# Nanobody mutations against a Sel1 repeat family protein

The target is a Sel1 repeat family protein from Gammaproteobacteria.

Target sequence: MLERMSLLRNDPDDARRLFERARTGDVDAQYALGLSYAEGRGVAINEAKSYFWLSQACAQGDAEANILRNIVARDMSETDFQQARRLCDTPDYIRRIEF

Starting nanobody, numbered sequentially along the chain: QVQLQESGGGLVQAGGSLRLSCAASGGDLIIVSMAWFRQAPGKAREFAAGISLISGGTDYEDSVKGRFTISRDNAKNTMYLQMNSLKPEDTAVYYCAATTRILGRSLSPESDFEYWGKGTQVTVSS

Predicted starting complex, target first:
């Protein structure tokens, strides 16, 4: 089982604060924001954004983010998955992605 | 194959408390959500409480909100349901359920759950 547990409230202000931290490279915020998009906590469910933010945490060596990312990807259509991959591969997209 | 074993059921007087446990074992898959369902005599099985094992987010049926608390101990691979202020209408067989799919912020139908325990009887007397 995944051992990391973030207590995520269904609160848009909490999710926005996570977004602000995630953009600065905070790996724990990247994980929590990815999870927020996967479960719809403080934001509407968005699998592509979930995959993107979890991928940022993976790039920093976060093994639990990799596990969660694979779970998220399992339910994505091939089209949505390829789009999420393209965003991950776009240089500097982290600076353009919107909340 | 994931196996779920409930325990903690029994007979209790109205106003009393019980704590149900569900131990998970086996399987190579990561369980990401768990829930308690209950089935009263002659009725359909209904969602009572659920928890995301990854976010800690919880959901409750309206009739149990404020009285039941779902929780998990990751170190023990065990889910709990603390049931307080029990009423005769809480009498049911309680089932532990689990899934490998991420569920959203809504009450989940039983079809969303892949693994089920055999159930534990809870009886609340007047």

All structures and outcomes here come from computation, and no affinity is measured.

## Loop residues at the edge of the interface

Swapping in L53F is predicted to leave the nanobody a weaker binder than the baseline, which is the starting design. Binder L53, in CDR2, has no steady contact with the target, and the phenylalanine design cannot be placed with confidence, so contacts do not explain the loss.

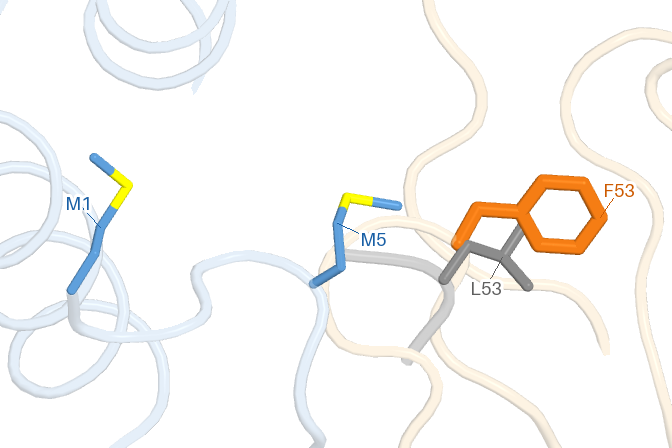
Binder L53F with target M1 and M5, showing the old side chain in gray, the new one in orange and target residues in blue. Only one of the repeated predictions is pictured each time, with dashes for its possible hydrogen bonds; the text follows the consensus of the predictions, so the two can differ.

With R101Y, predicted binding deteriorates. Binder R101, in CDR3, only grazes target D75, and the mutant has no reliable pose. Tyrosine removes a positive charge near that aspartate, which may matter even without a salt bridge.

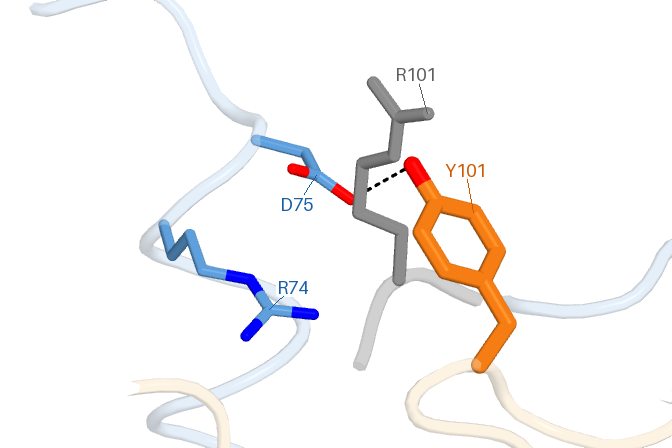
Binder R101Y with target R74 and D75.

The I31W mutant shows diminished binding in the model. Binder I31, in CDR1, makes no lasting target contact, and the larger tryptophan gives an uncertain complex with no evident cause.

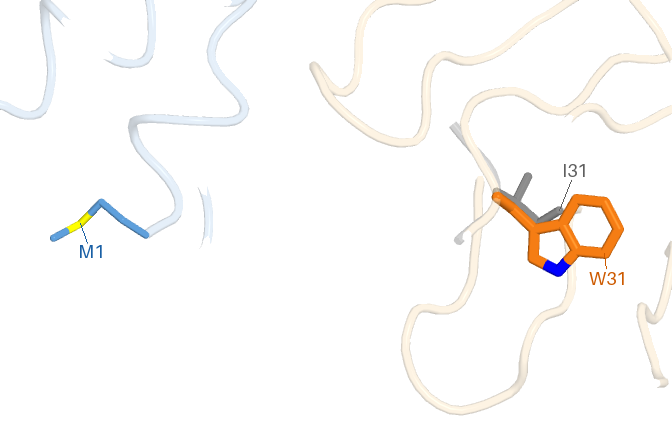
Binder I31W with target M1.

L53W against the baseline: the predicted advantage goes to the baseline. Like phenylalanine, tryptophan replaces a noncontacting leucine and leaves the pose unresolved, so extra aromatic surface brings no apparent benefit here.

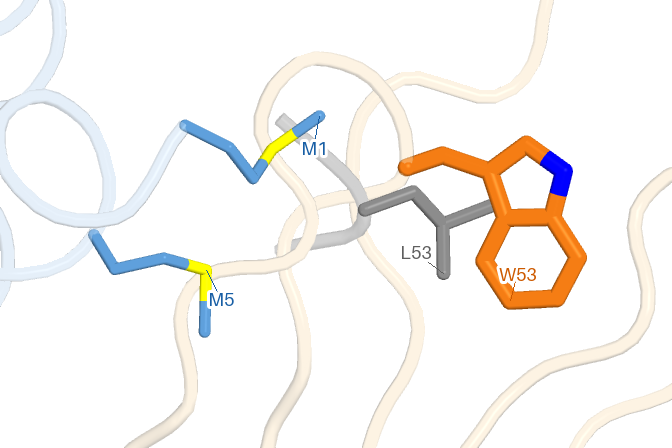
Binder L53W with target M1 and M5.

## The CDR2 serines and target E39

Given S55L, the nanobody is predicted to bind far worse. Binder S55 forms a backbone-to-backbone hydrogen bond with target L8, rests against target L8 and L35, and hydrogen-bonds to target E39. The mutant has no dependable pose. Leucine might suit the two nonpolar neighbours, but it needs more room and has no hydroxyl for the glutamate.

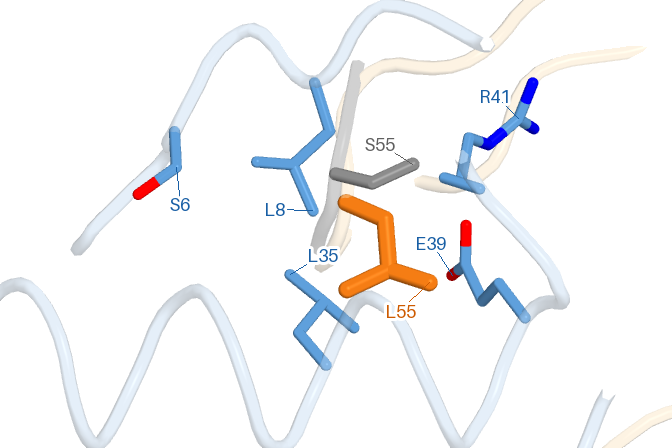
Binder S55L, overlaid on the baseline pose, with target S6, L8, L35, E39 and R41.

Introducing S52N is expected to make a much weaker binder. Binder S52 also hydrogen-bonds to target E39, and the asparagine design finds no convincing placement. An amide can donate a hydrogen bond, but its longer reach probably fits this spot poorly.

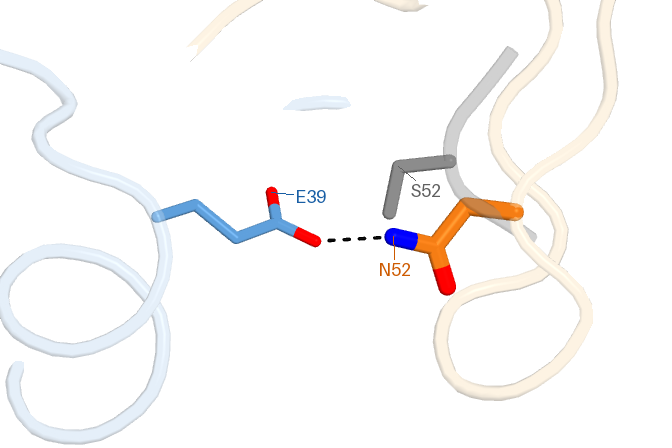
Binder S52N with target E39.

Under S55T, computed binding declines, though less than with leucine. Threonine retains a hydroxyl that could serve target E39, yet the pose is again uncertain. Its added methyl group may crowd the space beside target L8 and L35 or strain the loop.

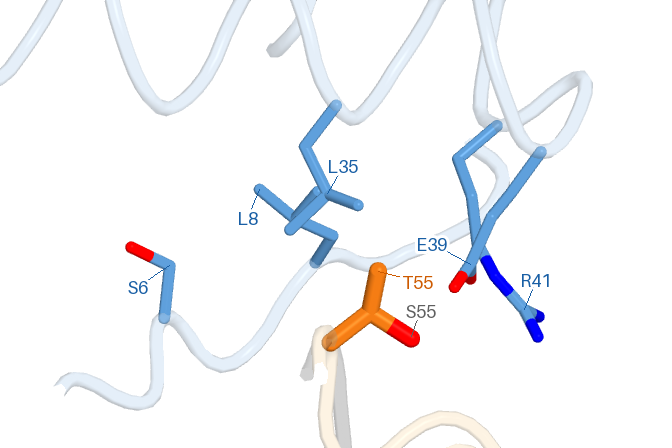
Binder S55T, overlaid on the baseline pose, with target S6, L8, L35, E39 and R41.

## The flanks of CDR2, and CDR1

The G57D mutant has reduced predicted binding. Binder G57 just brushes target R41. Aspartate could in principle pair with that arginine, but no trustworthy pose emerges, and the loop may need glycine's small size or backbone freedom.

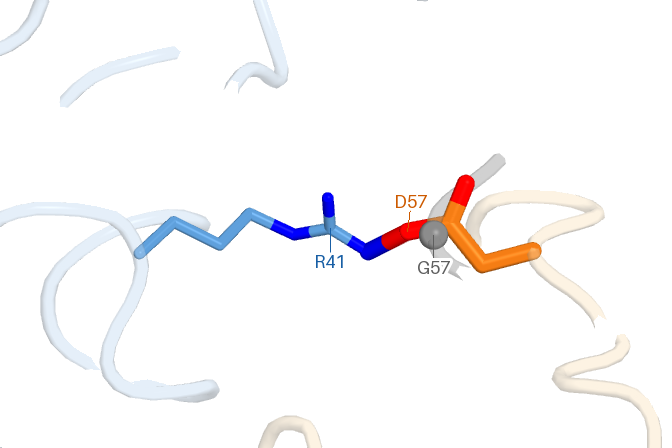
Binder G57D with target R41.

Between L53Q and the baseline, the model prefers the baseline. The polar glutamine leaves the pose as unsettled as the aromatics do. Since binder L53 has no steady target partner, its role may be to support the shape of CDR2.

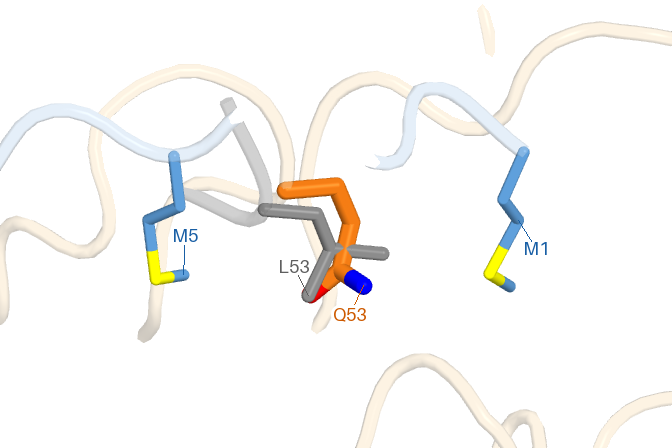
Binder L53Q, overlaid on the baseline pose, with target M1 and M5.

If the nanobody receives I31K, it is predicted to bind worse. There is no steady target contact to lose and no secure mutant pose to inspect. With both lysine and tryptophan unfavorable, isoleucine may be contributing to the nanobody's own packing.

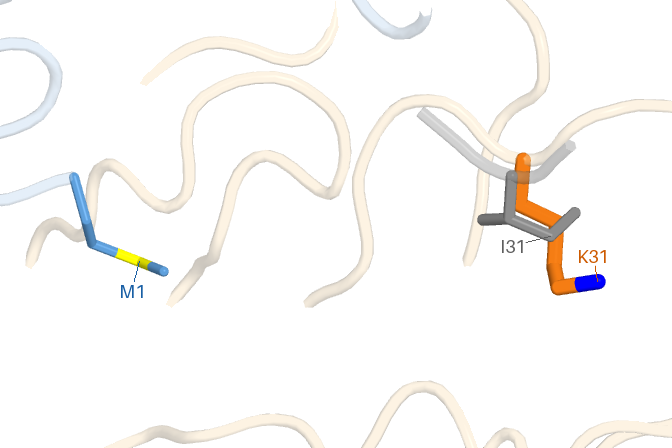
Binder I31K with target M1.

Substituting T58A is predicted to give a stronger binder, and this design becomes the baseline. Binder position 58, in CDR2, makes only glancing contact with target R41 both before and after. Contacts do not account for the gain, though the smaller side chain may let the loop settle more easily.

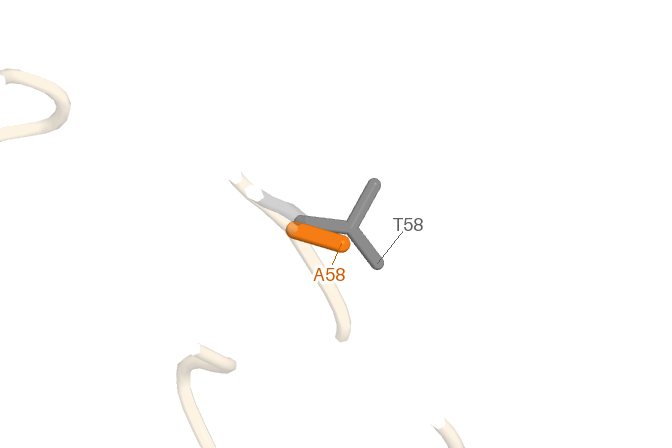
Binder T58A, with no target residue close enough to be drawn.

## CDR2 against target L35

With S55Q added to the T58A baseline, predicted binding falls sharply. The serine lies against target L8 and L35 while bonding to target E39, whereas the glutamine design has no credible pose. Hydrogen-bonding ability alone seems insufficient when the side chain is this long.

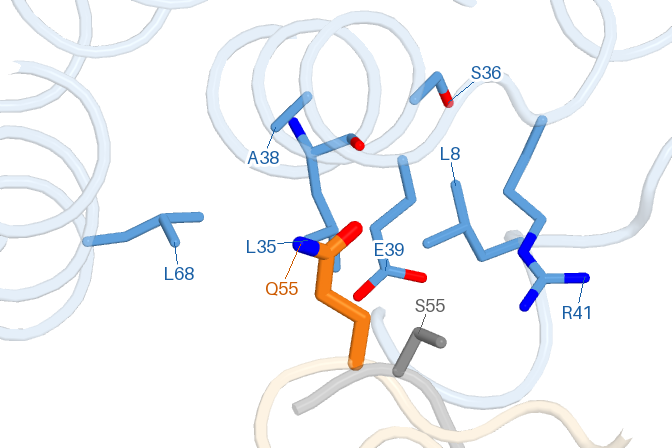
Binder S55Q, overlaid on the baseline pose, with target L8, L35, S36, A38, E39, R41 and L68.

The I54L mutant shows enhanced binding in the model and is carried forward with T58A. In the baseline, binder I54 contacts target L35, while leucine reaches both L35 and L2. Binder framework residue R72 also gains a hydrogen bond to the backbone of target S6. Moving the side-chain branch outward preserves size and hydrophobicity and may improve the fit against this nonpolar patch.

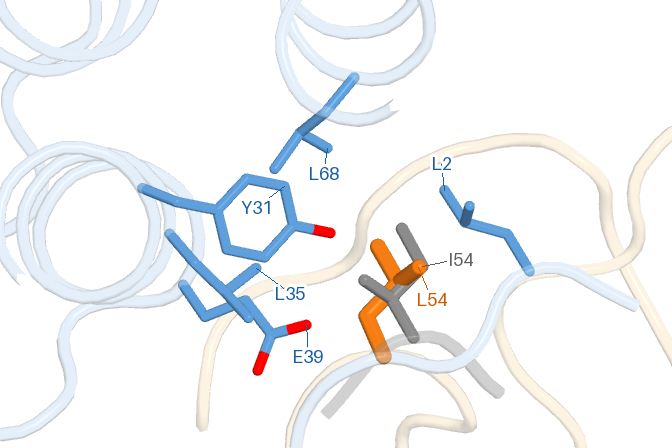
Binder I54L with target L2, Y31, L35, E39 and L68.

S55G against the T58A+I54L baseline: the baseline has a large predicted advantage. Glycine keeps the backbone hydrogen bond with target L8 but gives up the packing on target L8 and L35 and the bond to target E39. Binder R72 also loses its bond to target S6, and binder R105 its contact with target G40. Taken with the larger replacements, this suggests that position 55 needs both serine's hydroxyl and its compact shape.

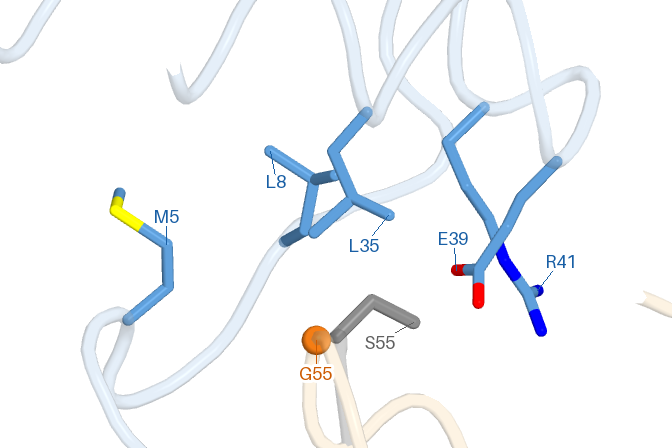
Binder S55G with target M5, L8, L35, E39 and R41.

## Around the target's arginines

Given D59Y, the nanobody is expected to bind far worse. Binder D59, in CDR2, forms a salt bridge with target R41, which tyrosine replaces with a hydrogen bond. Binder R105, in CDR3, also loses its packing against target N10 and R41. The cost may come from the lost charge, from the ring disturbing this neighbourhood, or both.

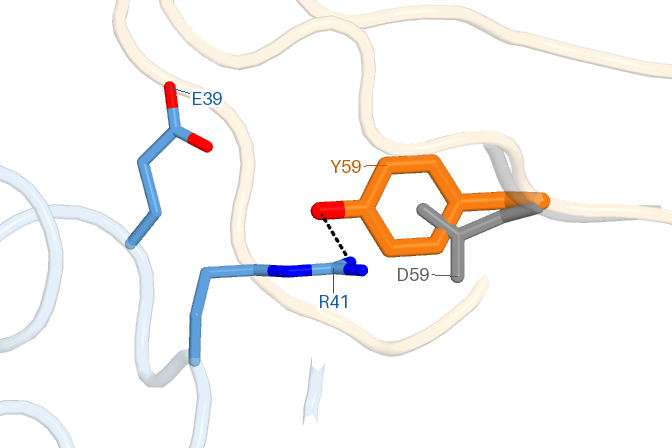
Binder D59Y with target E39 and R41.

Swapping in R101E leaves a much weaker binder in the prediction. Binder R101 lightly touches target R74 and D75, while glutamate keeps only the marginal R74 contact. In the framework, binder R72 loses a hydrogen bond to the backbone of target M5, and binder N74 loses contact with target E3. Removing the positive charge with tyrosine is unfavorable and reversing it is more so, consistent with an electrostatic influence from target D75.

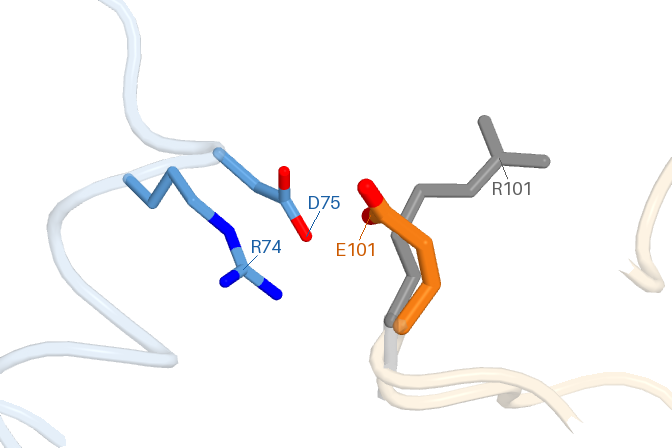
Binder R101E with target R74 and D75.

With L107F, predicted binding improves greatly, and the mutation is kept. Binder L107, in CDR3, has no steady target contact, and phenylalanine only skims target R41. Meanwhile, binder S55 gains a hydrogen bond to that arginine and binder D59 loses its salt bridge to it. The ring may act indirectly by changing how R41 sits between the loops, though so light a contact does not explain the size of the gain. The salt bridge appears dispensable in this design.

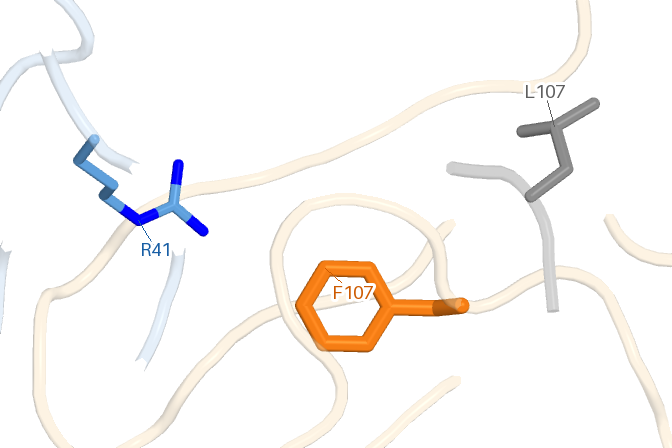
Binder L107F with target R41, the previous binder overlaid on the new pose.

## What the target wants from a binder

The best design is I54L+T58A+L107F. It is predicted to bind far better than the starting nanobody, and its interface is modelled with confidence.

Its sequence is: QVQLQESGGGLVQAGGSLRLSCAASGGDLIIVSMAWFRQAPGKAREFAAGISLLSGGADYEDSVKGRFTISRDNAKNTMYLQMNSLKPEDTAVYYCAATTRILGRSFSPESDFEYWGKGTQVTVSS

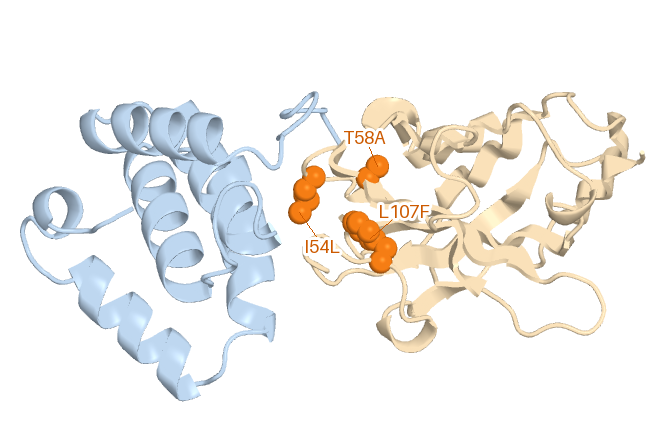
The whole final complex, with the target in pale blue, the binder in pale orange and the side chains that differ from the start as orange spheres.

The predictions favor small hydroxyl side chains facing target E39. Binder S52 and S55 both hydrogen-bond to it, and S55 also bonds to target R41, packs against target L8 and L35, and pairs with the L8 backbone. Next to them, leucine is preferred to isoleucine at binder position 54, where target L35 is the consistent partner and the L2 contact comes and goes. Alanine is favored at binder position 58 and phenylalanine at 107, although neither makes much direct contact.

CDR3 and the framework supply the rest of the modelled interface. Binder T100 makes a backbone hydrogen bond with target R74, and the hydrophobic I102 sits against target A38 and I71. Binder R105 lies along target N10, G40 and R41 and bonds to the G40 backbone. Binder R72 bonds to the backbone of target M5, and binder N74 rests on target E3. These five positions are not mutated here, so their best side chains remain unknown.

The predictions argue against enlarging either binder serine, even conservatively, or trimming S55 to glycine. They also disfavor tyrosine at binder position 59 and aspartate at 57. Binder I31, L53 and R101 fare better in the model than every replacement tried, so having little contact with this target does not make a position free to change.